# Reading antibody Fv substitutions against a bacterial Imm33-like domain-containing protein

Target, possibly one domain of the full protein: MNIKESQLKICAKYQSEFEQLKPNEMVAIALDTLGQMPIVGQRIVLEKDEKVSWFIYCGEYSDANDFYKPIHWYHLIEILPEVLPYLGLEQGFRFIIDNEGYEDVWKDEN

Starting Fv: VH: QVQLVQSGAEVKKPGASVKVSCKASGYTFTHGYINWVRQAPRQGLEWMGMIQPVSGKTRYAQKFKDRVTMTRDTSTSTVYMELSSLRSEDTAVYYCARASFLPDEEYLFRYWGQGTLVTVSS VL: DIVMTQTPLSLSVTPGQPASISCRSSESLDLNDQVNLLYWYLHKPGQPPQLLIYLASNRASGVPDRFSGSGSGTDFTLKISRVEAEDVGVYYCMQSISRSYTFGGGTKVEIK

Backbone model:
């Protein structure tokens, strides 16, 4: 399976550079929100000493300390494959998608 | 510690259904994923499907999709696998197996239940 | 479904000698040209299956370093550098790249 083509298409559609995740890179995901809608992702601009750029949740956000769990990105094929096409978006991008065809992708200003 | 305890052995007649339970403990049930794998006598391992306990979403192997149903009860941390229209070829040991994706645990099928023998005979 | 073909079907090995098991898939197991979603299991008599190798080449916790996995794409190998009596059982490869996981047919390892 090669999801790189879909990632490149999403990057082209939204005028993003292609920023591929490293093979063993982790993402932050709110495991307890899986199954809810919409799916929300943000790739933050990393500061010095930060290693996880992608933050993904479903439904409603929470600022609880244990809201996000780190997982290797490739496990998303099992638990939330819908986000895989968006993971090549460069730092600063966000997306909101649902199971009815909604797609909103943009880059944070400043 | 992670533990998966399955219901006991069953003897069934052709055409009946069987429902095997798998009770999970030692981890957050909604963060683990449960797969079912069987082995018929003198046969290899065969994946049947999986369930995501947090959402209840399932995926089934094509061979079983018309006959298998997997459900969960989050209040008892238990997963169920029901196989209908049983045939003698369904005689096998049925295992539940946990998939965990958290970084301090190994990947796919590190933890297994003890197995449940289902015998289908007339 | 992805067909997983293991060779040989059985091995009879003198203790201390090496063993090598091949697994070939009908489709590439290489996710995005970055990760091979291939696993090796040992099924000993009277026990549930045991994970040996994950993602083609990584040893699971507690697995002796005499076990090693290699390969990519469609061709994978499990090697045991020095077979011991406790290594007896049936070895299986498995893929998780498709929505329907499939195992190889198994390789039985015995001590002669």
């Amino acid at each position: 399976m090669n999801i790189k083509e879909s990632q490149l298409k999403i990057c082209a559609k939204y005028q993003s550079e292609f920023e591929q995740l490293k093979p063993n890179e982790m993402v932050a995901i709110a495991l307890d929100t899986l199954g809810q809608m919409p799916i929300v992702g943000q790739r933050i601009v990393l500061e010095k000493d930060e290693k996880v750029s992608w933050f993904i949740y479903c439904g409603e956000y929470s600022d609880a300390n244990d809201f996000y769990k780190p997982i290797h990105w490739y496990h998303l094929i099992e638990i939330l494959p819908e986000v895989l096409p968006y993971l090549g978006l460069e730092q600063g991008f966000r997306f909101i998608i649902d199971n009815e065809g909604y797609e909103d992708v943009w880059k944070d200003e400043n | 510690q992670v533990q998966l305890v399955q219901s006991g052995a069953e003897v069934k007649k052709p055409g009946a259904s069987v429902k095997v339970s798998c009770k999970a403990s030692g981890y957050t049930f909604t963060h683990g994923y449960i797969n079912w794998v069987r082995q018929a006598p003198r046969q290899g391992l065969e994946w049947m499907g999986m369930i995501q306990p947090v959402s209840g979403k399932t995926r089934y192997a094509q061979k079983f999709k018309d006959r298998v149903t997997m459900t969960r009860d989050t209040s008892t941390s238990t997963v169920y696998m029901e196989l209908s229209s049983l045939r003698s070829e369904d005689t096998a040991v049925y295992y539940c197996a946990r998939a965990s994706f958290l970084p301090d645990e190994e990947y796919l099928f590190r933890y297994w239940g003890q197995g449940t023998l289902v015998t289908v005979s007339s | 479904d992805i067909v997983m073909t293991q060779t040989p079907l059985s091995l009879s090995v003198t203790p201390g000698q090496p063993a090598s098991i091949s697994c070939r898939s009908s489709e590439s197991l290489d996710l995005n040209d970055q990760v091979n979603l291939l696993y090796w299991y040992l099924h000993k008599p009277g026990q549930p299956p045991q994970l040996l190798i994950y993602l083609a080449s990584n040893r699971a916790s507690g697995v002796p370093d005499r076990f090693s996995g290699s390969g990519s794409g469609t061709d994978f190998t499990l090697k045991i550098s020095r077979v011991e009596a406790e290594d007896v059982g049936v070895y299986y490869c498995m893929q998780s790249i498709s929505r329907s996981y499939t195992f190889g047919g198994g390789t039985k390892v015995e001590i002669k």

The site combines the target's N-terminus (M1 to K4), its stretch from K69 to I79, and a patch around L31, D32 and L34. The light chain (LC) uses CDR-L1 to cover the N-terminus and target W73, Y74 and I77. The heavy chain (HC) lays CDR-H3 along target K69, P70, H75 and I79, with CDR-H1 and CDR-H2 near target D32. Both chains reach target E78.

Antibody residues carry HC or LC, and numbering is sequential along each chain. All structures and binding effects here are computed predictions, not measurements. Each variant is made from and compared with the incumbent, the best design so far.

## HC F101Y

Predicted affinity is essentially unchanged, so the starting Fv remains the incumbent. In CDR-H3, tyrosine rests against target H75, E78 and I79 just as phenylalanine does, and its hydroxyl finds no hydrogen-bond partner on the target.

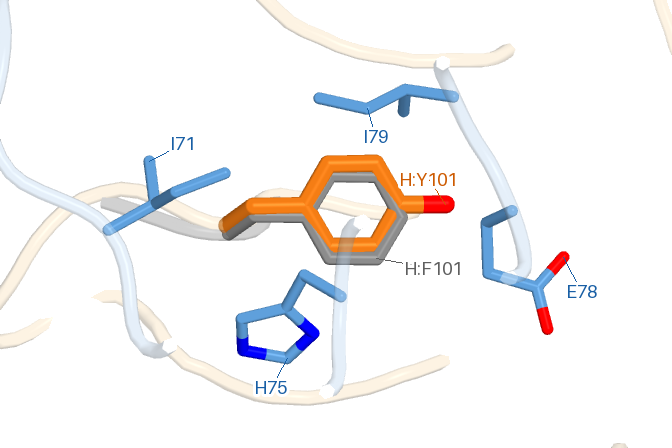
HC F101Y, with the old side chain in gray, the new one in orange, and target I71, H75, E78 and I79 in blue. Throughout, dashed lines are the polar contacts of just the one model drawn; only those that persist from model to model count as bonds in the text.

## HC H31A/F101T and LC L31W

This variant comes out far behind in the prediction. The original residues serve separate areas: HC H31 hydrogen-bonds to target D32, HC F101 covers target H75 and I79, and LC L31 sits by target W73 and Y74. The new complex cannot be modelled reliably, so contacts cannot say which substitution is responsible.

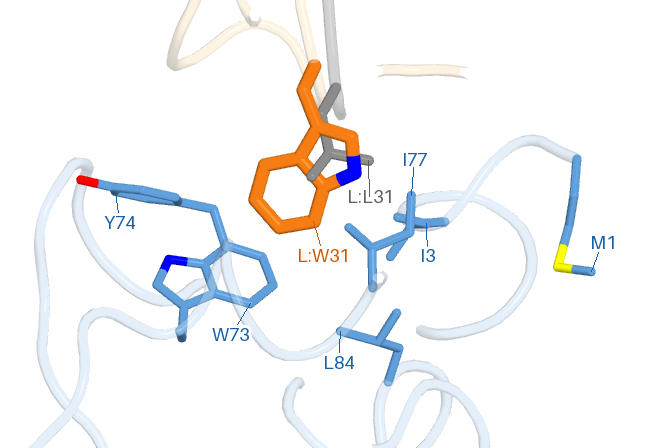
LC L31W with target M1, I3, W73, Y74, I77 and L84.

## HC F101L and LC D33I/Y101W

Predicted affinity falls. Target E78 loses its contact with HC position 101, its hydrogen bond from LC Y101 and its salt bridge with HC R59, although HC Y33 now bonds to it. LC I33 trades a hydrogen bond to target N2 for packing against target Q20 and W73. Poorer polar pairing may explain the loss.

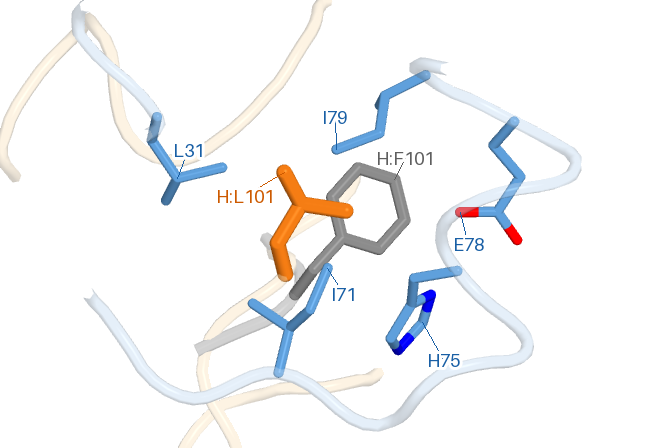
HC F101L among target L31, I71, H75, E78 and I79.

## LC L31M/I97W/Y101A

These substitutions are expected to reduce affinity. LC M31 and LC W97 both reach target I3 but leave target M1, and LC N32 loses its hydrogen bonds to the backbone of those target residues. LC A101 cannot bond to target E78. The added hydrophobic packing apparently fails to repay these losses.

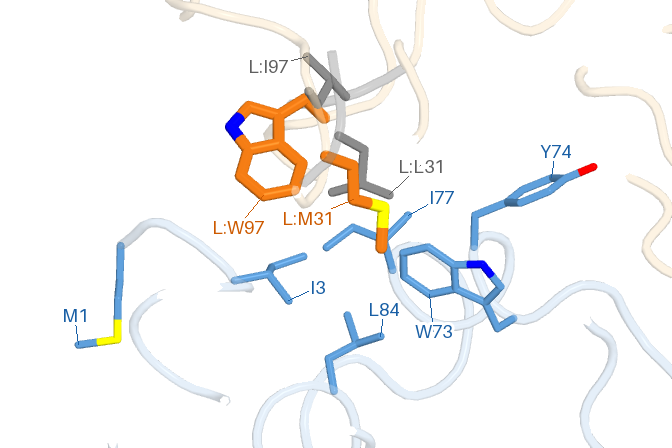
LC L31M/I97W beside target M1, I3, W73, Y74, I77 and L84.

## LC L31F

Predicted affinity rises, and this variant becomes the incumbent. Phenylalanine keeps the CDR-L1 leucine's contacts with target M1, W73, Y74 and I77 and extends to target I3 and L84. The larger, flat ring probably fills this hydrophobic pocket more completely. Tryptophan and methionine appear here only alongside other substitutions, so their own fit remains unsettled.

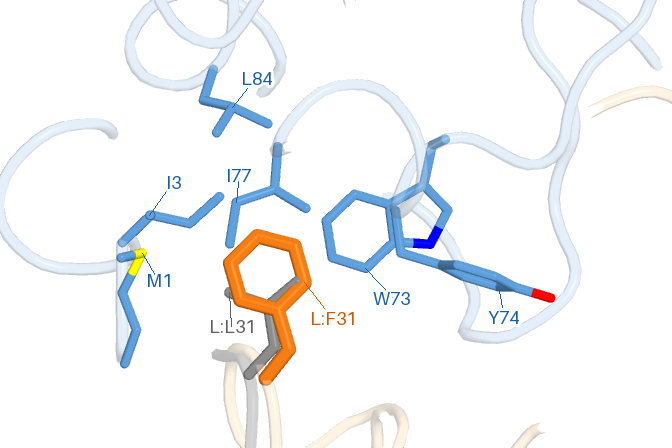
LC L31F with target M1, I3, W73, Y74, I77 and L84.

## HC G32S/Y33N and LC Y101P

The combination is predicted to destabilize the complex relative to the new incumbent. In CDR-H1, HC S32 stays off the target, while HC N33 bonds to target E78, whose backbone the tyrosine engaged. Proline in CDR-L3 removes the LC Y101 hydrogen bond to that glutamate, and the HC R59 salt bridge also goes. Again, the loss coincides with disruption around target E78.

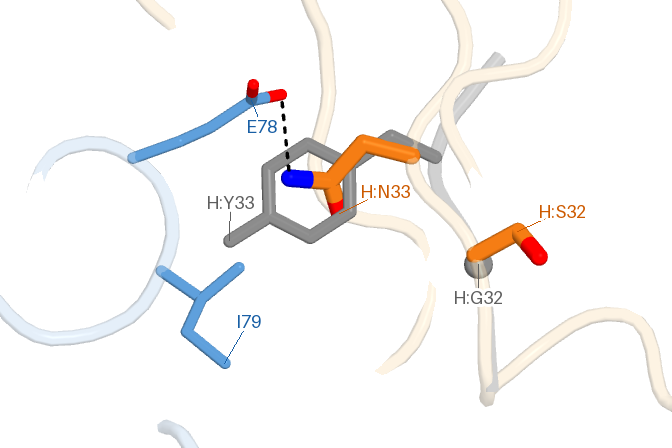
HC G32S/Y33N near target E78 and I79.

## HC F101I and LC V35F/L37G

Predicted affinity decreases sharply. HC I101 shifts from target E78 and I79 toward target L31 and I71. LC F35 adds target P23 and W73, LC G37 gives up marginal contacts, and LC F31 no longer reaches target L84. Remodelling CDR-L1 may unseat that ring, but no substitution is isolated.

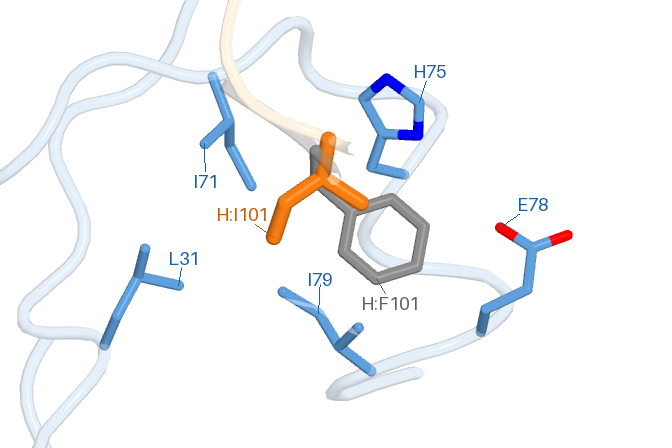
HC F101I with target L31, I71, H75, E78 and I79.

## HC Q52Y

This single substitution is expected to reduce affinity greatly. The CDR-H2 glutamine lies against target L34, whereas tyrosine only grazes target I79. HC F101 also loses target E78, and HC Y107 its hydrogen bond to target H72. The rigid ring may be too bulky for a space that suits a slender, flexible amide.

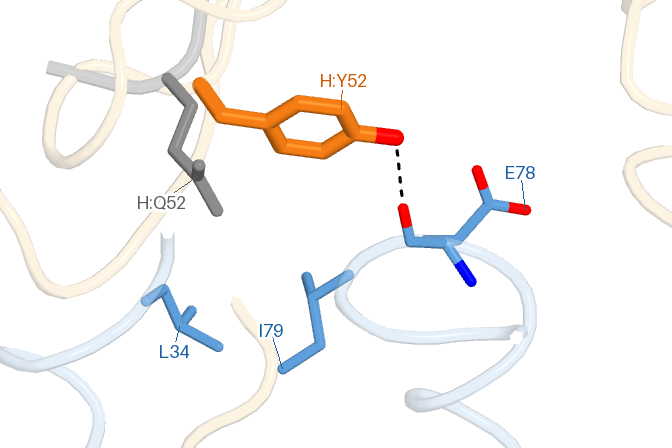
HC Q52Y alongside target L34, E78 and I79.

## HC F101P

The prediction puts this variant level with the incumbent, which stays. Proline keeps target H75 and I79 and exchanges target E78 for target L31 and I71, so an aromatic ring seems unnecessary. The HC R59 salt bridge disappears while HC E106 gains hydrogen bonds to target H72 and H75, suggesting that losing this bridge can be tolerated.

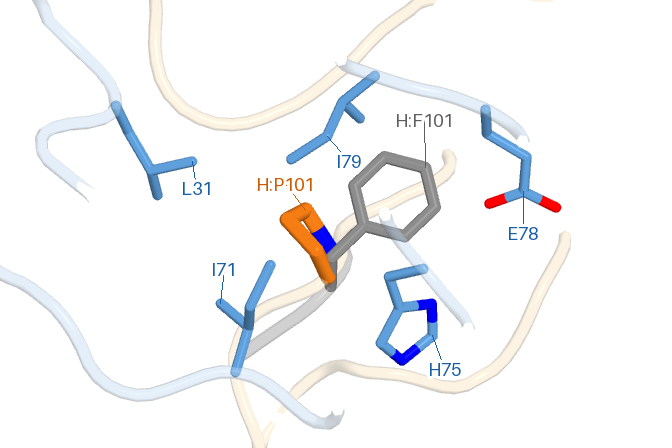
HC F101P among target L31, I71, H75, E78 and I79.

## HC F101L and LC Q34S/R99K

Here predicted affinity falls steeply. HC L101 loses target E78, as does HC R59. LC S34 lacks glutamine's hydrogen bond to the backbone of target L21, and LC K99 in CDR-L3 lacks arginine's to the backbone of target I77. Both replacements stay polar but probably lack the reach or geometry for those bonds.

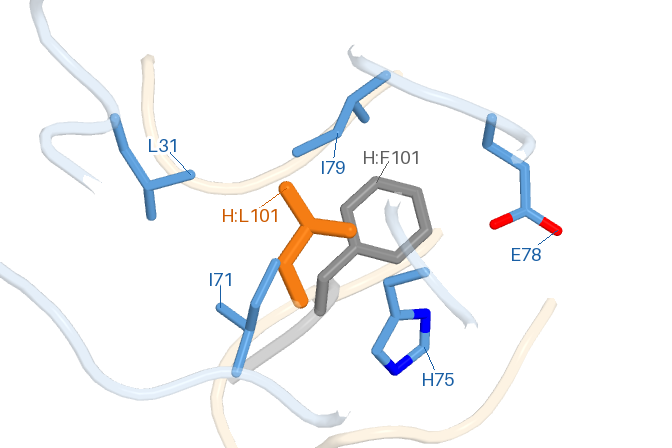
HC F101L beside target L31, I71, H75, E78 and I79.

## HC S55A/P103T and LC Q34V

Predicted affinity holds about steady, and nothing is carried forward. HC position 55 remains peripheral. HC T103 adds packing against target I71 and H72 and a main-chain hydrogen bond with target P70, plausibly because threonine has the backbone NH that proline lacks. LC V34 loses the bond to target L21 but gains contact with target Y74. Gains and losses may cancel.

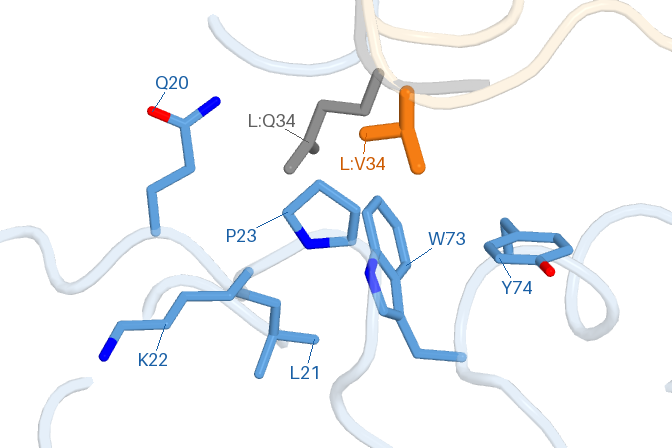
LC Q34V with target Q20, L21, K22, P23, W73 and Y74.

## HC H31K and LC S28M/Q34F

This set is predicted to destabilize the complex severely. HC H31 bonds to target D32 and touches target L31 and K69; lysine keeps none of this, despite a charge complementary to aspartate. LC F34 meets target Q20 and P23, but its ring cannot hydrogen-bond to target L21. LC M28 loses only a faint contact with target M1, so the missing hydrogen bonds are the likelier cause.

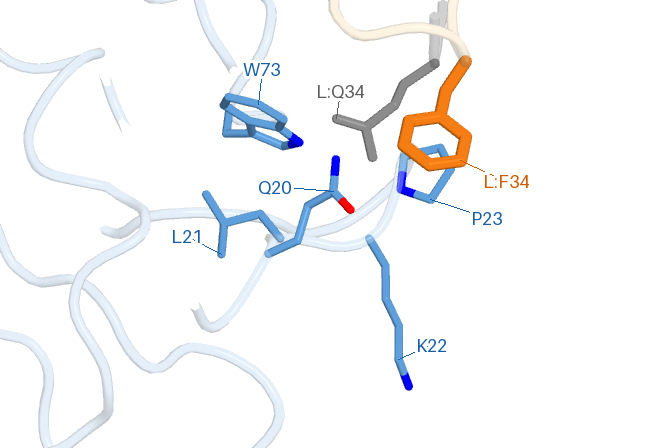
LC Q34F near target Q20, L21, K22, P23 and W73.

## HC F101N

Asparagine comes out far behind in the prediction. It hydrogen-bonds to target H75 and still touches target I79, but its position loses target E78, and the HC R59 salt bridge breaks. Proline tolerates those same losses, so a better explanation may be the cost of burying a polar amide where phenylalanine, tyrosine and proline offer nonpolar surface.

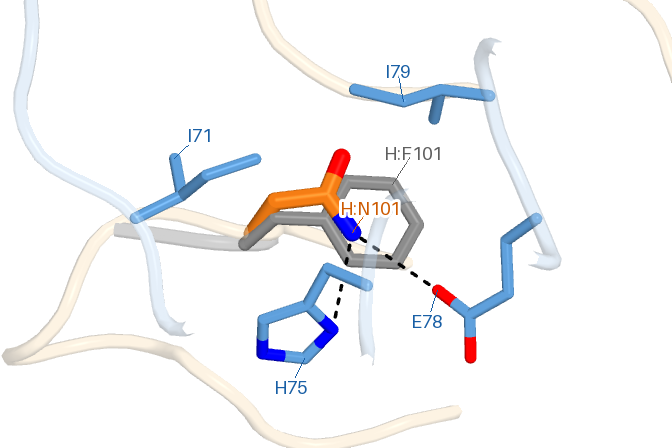
HC F101N with target I71, H75, E78 and I79.

## HC Y107G

No appreciable change in affinity is predicted, and the incumbent stands. Removing this CDR-H3 tyrosine removes a hydrogen bond to target H72 and packing against target H75. Neighbouring HC E106 then bonds to target H72, Y74 and H75, which may compensate.

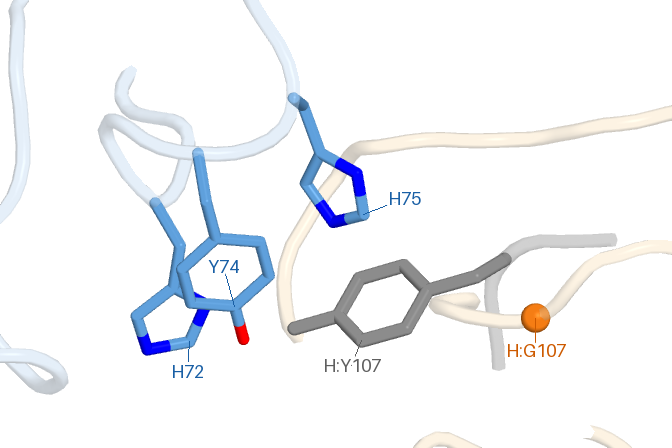
HC Y107G beside target H72, Y74 and H75.

## HC Y33I/V54P/P103G

Predicted affinity increases, making this variant the incumbent. HC I33 gives up the bond to the backbone of target E78, HC P54 contacts target L34 where valine met target D32, and HC Q52 gains a bond to the backbone of target I79. HC G103 trades proline's packing for a main-chain hydrogen bond with target P70. Threonine forms that bond too in a variant with no net gain, so the credit stays with the set.

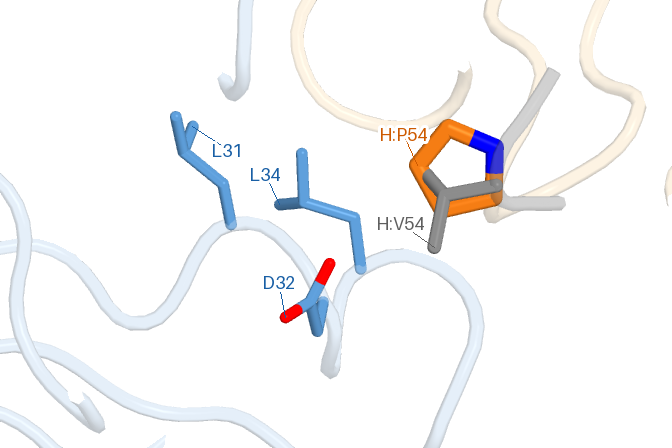
HC V54P with target L31, D32 and L34.

## The resulting design

The best design carries HC Y33I/V54P/P103G and LC L31F. It comes out far ahead of the starting Fv in the prediction, with a confidently modelled interface.

Final Fv: VH: QVQLVQSGAEVKKPGASVKVSCKASGYTFTHGIINWVRQAPRQGLEWMGMIQPPSGKTRYAQKFKDRVTMTRDTSTSTVYMELSSLRSEDTAVYYCARASFLGDEEYLFRYWGQGTLVTVSS VL: DIVMTQTPLSLSVTPGQPASISCRSSESLDFNDQVNLLYWYLHKPGQPPQLLIYLASNRASGVPDRFSGSGSGTDFTLKISRVEAEDVGVYYCMQSISRSYTFGGGTKVEIK

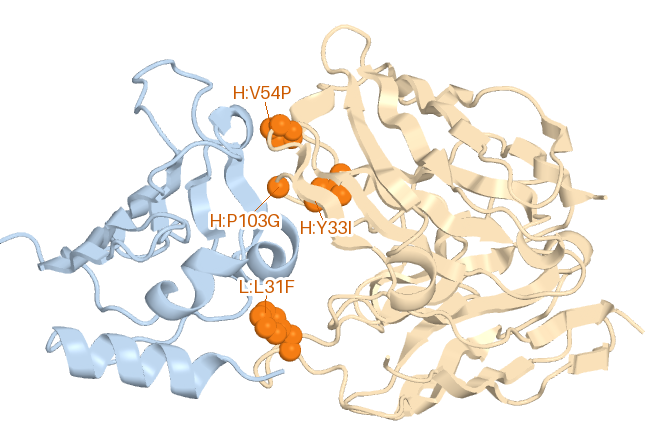
The whole final complex, with the target in pale blue, the Fv in pale orange and the side chains that differ from the start as orange spheres.

## What this target wants from a binder

The predictions most clearly favor phenylalanine at LC 31, in the hydrophobic pocket formed by target M1, I3, W73, Y74, I77 and L84. At HC 101 they favor nonpolar surface against target H75 and I79, with phenylalanine, tyrosine and proline about equal. HC I33, P54 and G103 are favored as a group, while the ring of HC Y107 appears dispensable.

Around this packing, the favored designs keep well-placed polar side chains: HC H31 for target D32, HC Q52 for the backbone of target I79, LC Q34 for the backbone of target L21, and LC Y101 with HC R59 for target E78. Every variant replacing HC H31 or LC Y101 falls behind, though always with other substitutions present. The firmest things to avoid, each lowering predicted affinity sharply by itself, are tyrosine at HC 52 and asparagine at HC 101.